Side-chain replacements in a minibinder for a Kribbella SMI1/KNR4 family protein

The starting design was a helical minibinder of 91 residues that laid its third helix against an SMI1/KNR4 family protein from Kribbella. All structures and effects on binding described here were computed, so they are plausible estimates and not measurements.

Target sequence: MNDSTMDKVFDRLLSRGVSKSEFRGCSPQEIGEIKARQGVSAIPGEYLCYLQHIGRGAGSFQKGTDAYYPNVLDLKEAAEELLEENGSKIVLGPKSLVFEMHQGYEFAWFPDVETNRPAVNWYSEVSGDEIKEWPSLPAYLMYRLRGG

Starting design: GAPPTEEEEEEMEEVAEELEEMIKKLQKSSNPKAKELVQQAQKVFQQLQQVQQQMKNGKNGTSEERAAARKQYLLLKNKVYRLLYRARLLQ

The site was largely acidic. The binder's Lys71 and Lys77 formed salt bridges with target Glu77 and Asp66, respectively, and its Leu74 and Leu75 rested on helical target residues from Asn71 to Ala78. At the centre, binder Asn78 and Arg82 hydrogen-bonded to the backbone of target Gly104. Arg82 also paired with target Glu85, while binder Arg86 reached target Glu85, Asn86 and Glu125. Binder Tyr81 lay against target Gln103, and binder Tyr85 against target Tyr105 and Val126. This design served as the current lead until a variant surpassed it.

The first variant, carrying the binder replacements L75V, N78F and R86E, was predicted to bind much more weakly. Phe78 touched more of the target than asparagine had, but its ring could not hydrogen-bond to target Gly104, and binder Arg82 lost its bond there too. The shorter Val75 fell out of contact, as did Glu86, whose negative charge was probably unwelcome near target Glu85 and Glu125.

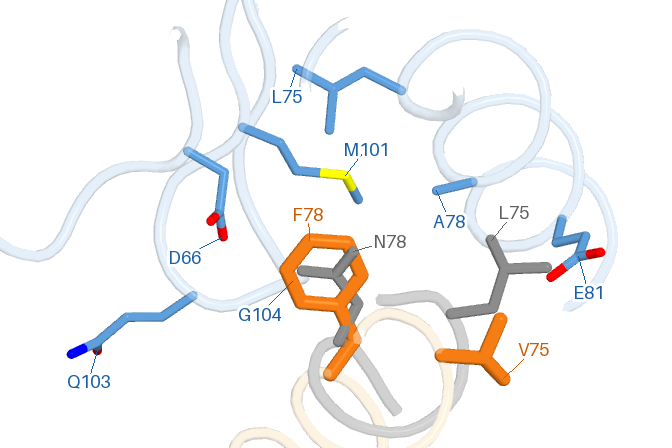
N78F and L75V, with old side chains in gray, new ones in orange, and target residues including Ala78, Met101 and Gly104 in blue. These views use one predicted model apiece and draw its polar contacts as dashes; the text goes by what most predictions agree on, which may be fewer bonds.

Combining K71N, Y81T and R86K gave a large predicted loss. The variant could not be placed reliably on the target, so its contacts were unknown. Asparagine lacked the charge that had paired with target Glu77, threonine lacked the ring that had covered target Gln103, and lysine offered fewer hydrogen-bond donors than arginine. Any of these might have mattered.

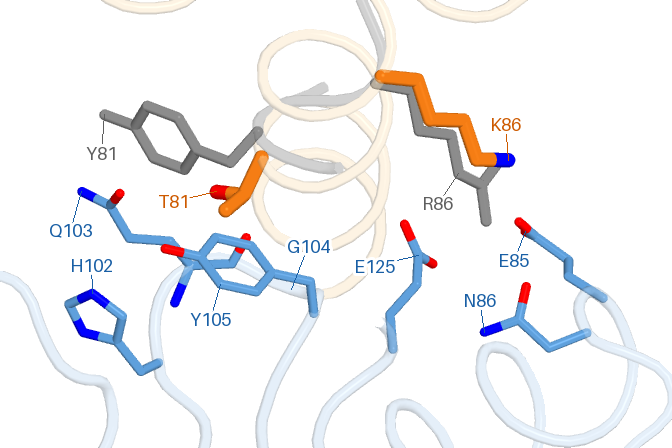
R86K and Y81T, superimposed on the earlier pose, near target Glu85, Gln103 and Glu125.

With K25E, K71R and Y85H, predicted binding was essentially unchanged, and the replacements were not kept. Arg71 preserved the salt bridge to target Glu77 and added one to target Asp74. His85 still met target Tyr105 but no longer reached Val126, and binder position 25 stayed outside the interface. These effects may have been small, or may have cancelled.

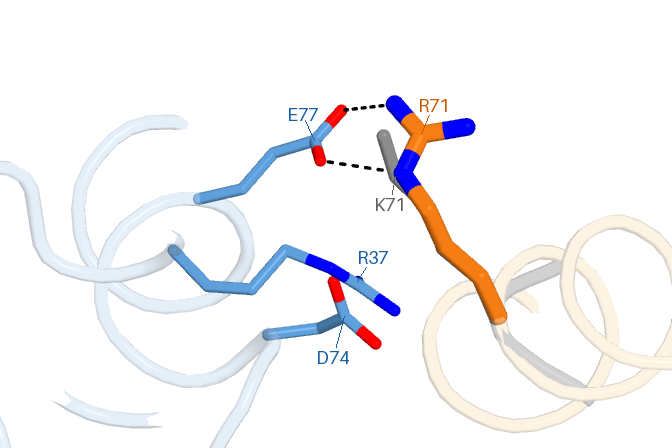
K71R beside target Arg37, Asp74 and Glu77.

The set Y81F, Y85F and R86E was computed to be strongly unfavorable. The phenylalanines maintained contact with target Gln103 and Tyr105, though not Val126, and Phe81 gained a backbone hydrogen bond to that tyrosine. Glu86, however, again lost all of the arginine's partners, and binder Arg82 again lost its bond to target Gly104. The charge reversal shared with the first variant was therefore the likeliest cause.

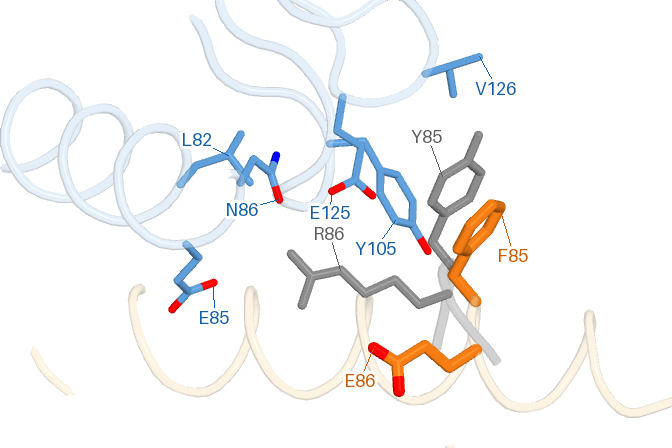
Y85F and R86E near target Glu85, Tyr105, Glu125 and Val126.

L74R, K77H and R82A together were predicted to diminish binding greatly, and no dependable arrangement of the complex emerged. Alanine could supply neither Arg82's salt bridge nor its side-chain hydrogen bond, and a mostly neutral histidine was presumably a poorer partner for target Asp66. The leucine that had rested on target Asn71 and Asp74 was also gone.

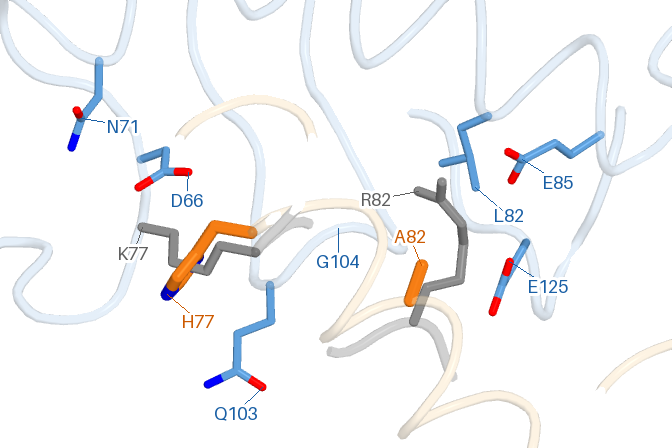
R82A and K77H with target Asp66, Glu85 and Gly104.

A variant bearing K77L, R82Y and Y85I was predicted to bind far worse. Its position on the target was uncertain, but it had given up the charges that paired with target Asp66 and Glu85, along with the ring beside target Tyr105. Uncharged bulk seemed a poor substitute on this acidic surface.

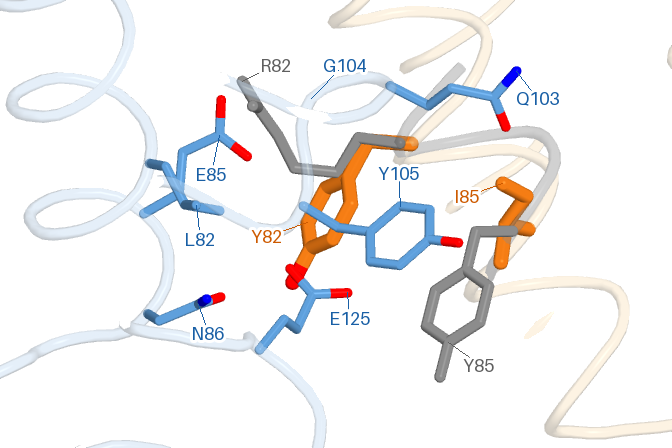
R82Y and Y85I, overlaid on the earlier pose, near target Glu85, Gly104 and Tyr105.

The replacements A2P, N78Q and Y85H were predicted to boost binding, and this variant became the current lead. Gln78, one methylene longer than asparagine, kept the contacts with target Met101 and Gly104 while adding a hydrogen bond to target Asp66. Binder Arg82 gained a main-chain hydrogen bond with the backbone of target Gln103. Pro2 made no lasting contact, and His85 touched only target Tyr105, as it had in a neutral variant. The longer amide was thus a plausible source of the gain, although it was not tested alone.

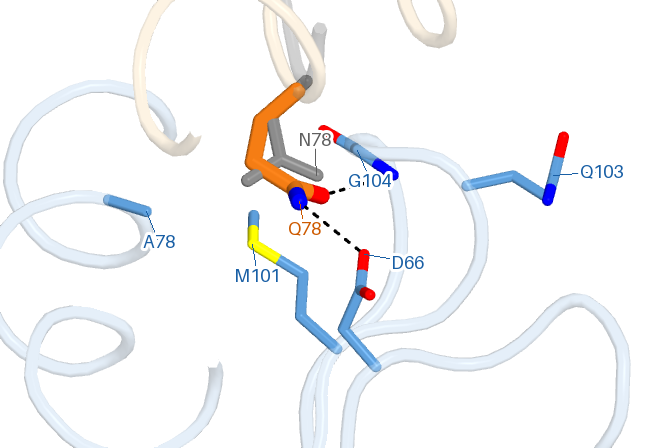
N78Q among target Asp66, Met101, Gln103 and Gly104.

Introducing L74S, Q78M and R82F into the new lead produced a large predicted loss, with no trustworthy binding geometry. Neither the methionine nor the phenylalanine side chain could donate the hydrogen bonds formerly made to target Gly104, and serine offered less surface than leucine. Loss of the central polar network probably contributed.

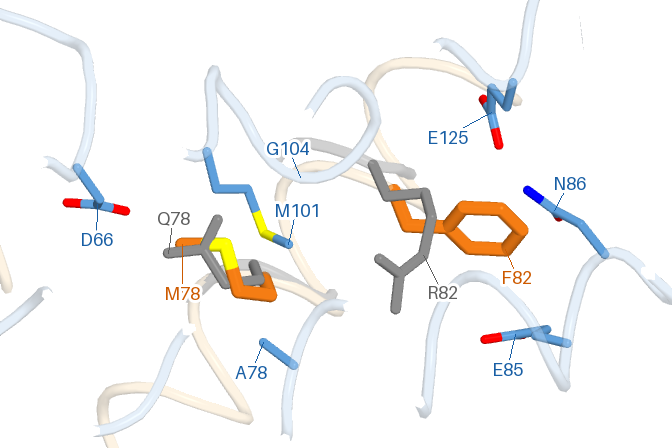
R82F and Q78M near target Asp66, Glu85, Met101 and Gly104.

E8Q, E9L and K79R left predicted binding about where it was and were not retained. Binder positions 8 and 9, in the first helix, made no persistent contact before or after. Lys79 had only grazed target Glu81, whereas Arg79 formed a salt bridge with it. An extra ion pair evidently did not guarantee a gain.

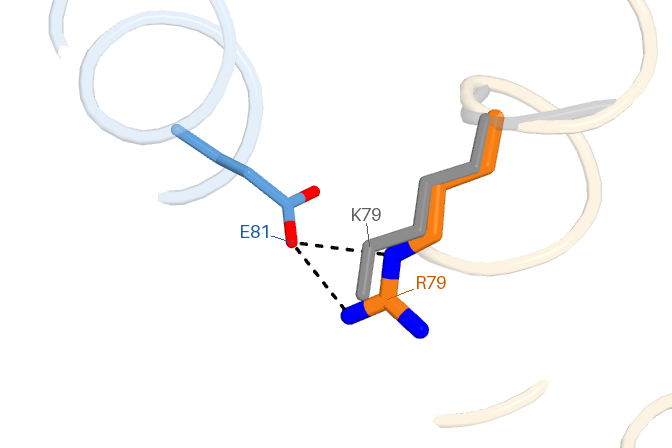
K79R beside target Glu81.

The combination R70Q, K79E and R82D was computed to be highly unfavorable, and the binder found no well-defined placement. Arg70 had made no stable contact, but binder positions 79 and 82 had faced target Glu81 and Glu85. Carboxylates there would be expected to repel those residues, and aspartate could not reproduce arginine's hydrogen bond to target Gly104.

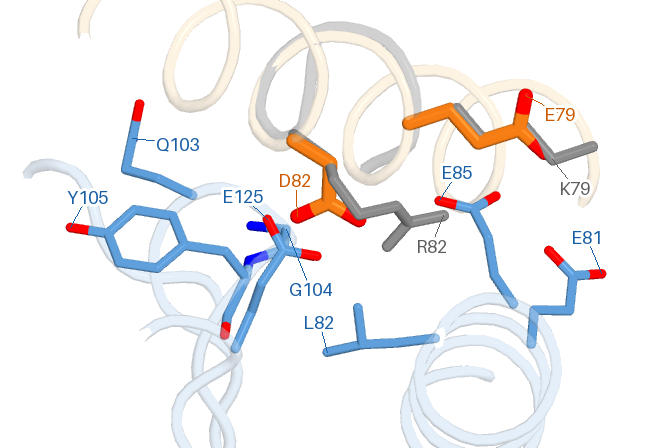
R82D and K79E, superimposed on the earlier pose, near target Glu81, Glu85 and Gly104.

The variant with K71R, L75F and R82I was predicted to bind much more weakly, and its contacts could not be assigned with confidence. K71R had been tolerated earlier, which pointed toward the other replacements. Isoleucine lacked Arg82's charge and reach, and phenylalanine may have fitted poorly where leucine had met target Glu77, Ala78 and Glu81.

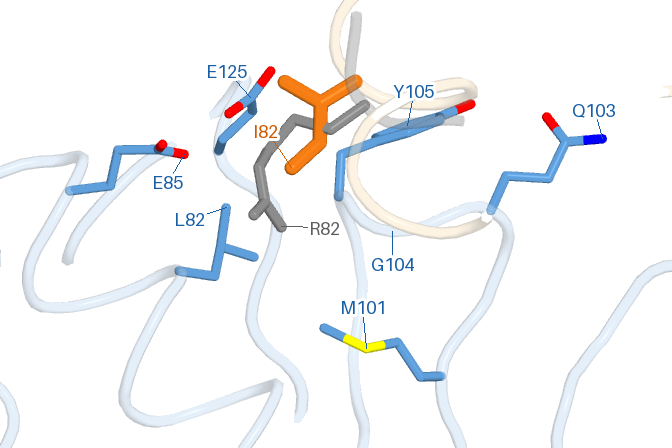
R82I with target Leu82, Glu85, Gln103 and Gly104.

A large predicted loss followed R70V, L75R and Y81Q. Arg75 formed a salt bridge with target Glu81 but surrendered leucine's packing against the target helix. Gln81 still touched target Gln103, and binder position 70 remained out of contact. Elsewhere, binder Leu74 parted from target Asp74, and binder Gln78 lost its hydrogen bond to target Gly104. The new ion pair apparently could not compensate for a less well seated helix.

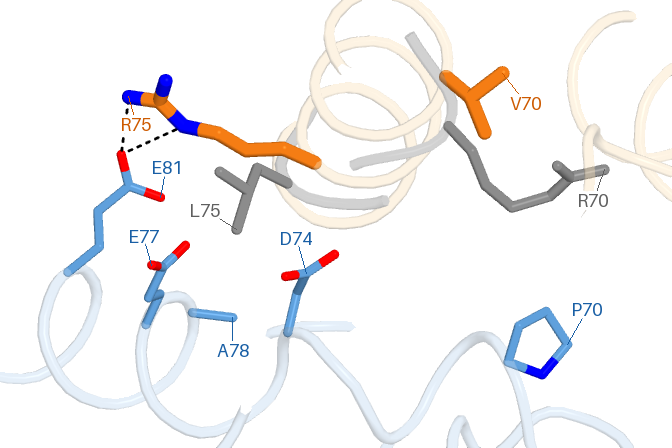
L75R and R70V near target Pro70, Asp74, Ala78 and Glu81.

With E8Q, K71R and L84M, the binder was predicted to bind more tightly, and all three passed into the current lead. Gln8 hydrogen-bonded to target Asn71, where glutamate had made no contact. Arg71 retained lysine's contacts with target Asp74 and Glu77, despite approaching the positive target Arg37, and Met84 stayed off the interface. In addition, binder Pro2 settled against target Tyr69 and Leu73, and binder Arg70 paired with target Asp74. This wider footprint may explain the gain, but E8Q and K71R had each appeared in neutral variants, so no single replacement could be credited.

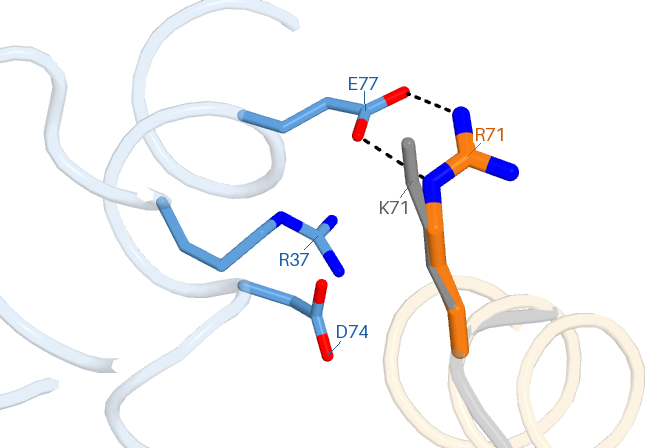
K71R with target Arg37, Asp74 and Glu77.

R70K, K79R and Q91N were predicted to diminish binding. Arg70 had touched target Pro70 and paired with target Asp74, and Lys70 did neither, despite its equal charge. The recently gained contacts of binder Pro2 and Gln8 also disappeared. Arg79 again bridged to target Glu81, and binder position 91 remained free. Arginine's reach at position 70 may have helped to secure that end of the interface.

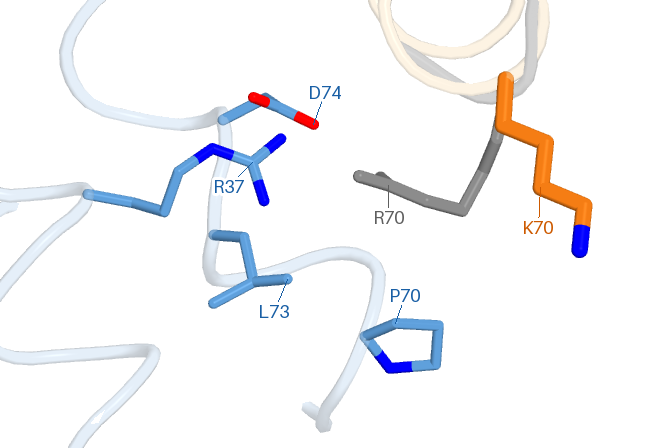
R70K near target Arg37, Pro70, Leu73 and Asp74.

The variant containing R71D, Y81L and R86K was predicted to bind far worse. Asp71 paired with target Arg37, but it abandoned target Asp74 and Glu77 and lay near the negative target Glu33. Leu81 only brushed target Gln103 and Asp66, while Lys86 held target Glu85 without arginine's links to Asn86 and Glu125. Binder Arg70 found new partners, but Pro2 and Gln8 lost theirs, suggesting that both ends of the interface had suffered.

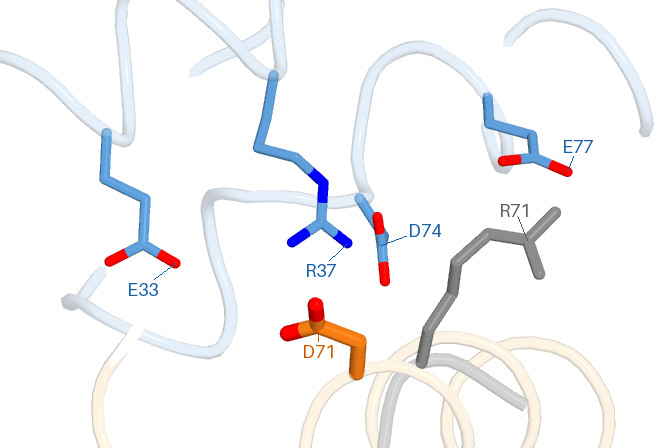
R71D among target Glu33, Arg37, Asp74 and Glu77.

Together, Y81L, R82H and R86F were computed to be strongly unfavorable. Leu81 remained against target Gln103. His82 touched target Leu82 and hydrogen-bonded to target Glu125, but lost the bonds to target Gln103 and Gly104, and Phe86 merely leaned on target Glu125. The salt bridges of both arginines were gone, which probably accounted for much of the loss.

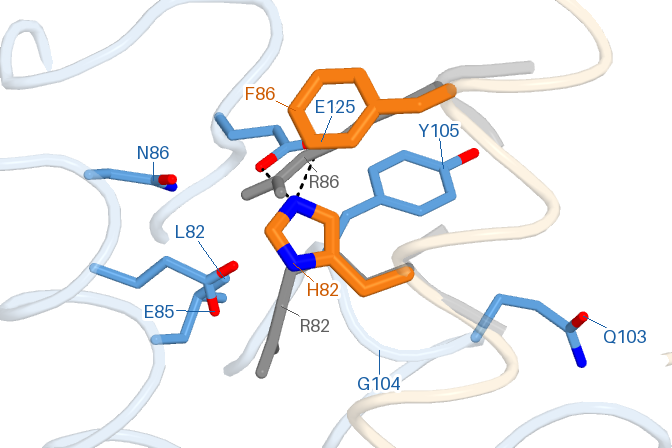
R82H and R86F near target Leu82, Glu85, Gly104 and Glu125.

The best design overall carried A2P, E8Q, K71R, N78Q, L84M and Y85H. It had a confidently modelled interface and was predicted to bind much more tightly than the starting design.

Final design: GPPPTEEQEEEMEEVAEELEEMIKKLQKSSNPKAKELVQQAQKVFQQLQQVQQQMKNGKNGTSEERAAARRQYLLLKQKVYRLMHRARLLQ

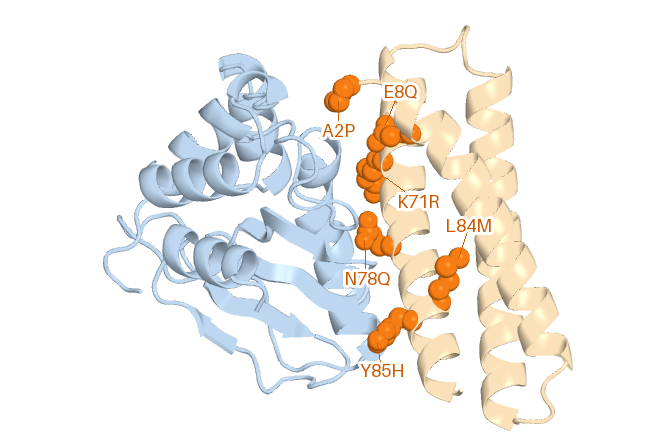
The final complex, with the target in pale blue, the binder in pale orange, and side chains that differ from the start as orange spheres.

The predictions favored a positively charged third helix with a hydrogen-bonding centre, although replacements always came in groups and individual preferences remained inferences. Binder positions 82 and 86 appeared to need arginine, to engage target Glu85, Glu125 and the Gly104 backbone. Glutamine suited position 78, linking target Asp66 and Gly104, while binder Arg70, Arg71 and Lys77 matched target Asp74, Glu77 and Asp66. Packing came from the binder's Leu74, Leu75 and Tyr81, with tyrosine or histidine at 85, and its Pro2 and Gln8 extended the edge of the interface. The predictions argued against acidic, hydrophobic or shorter side chains at 82 and 86, nonpolar ones at 78, and trading leucine's packing at 75 for another salt bridge.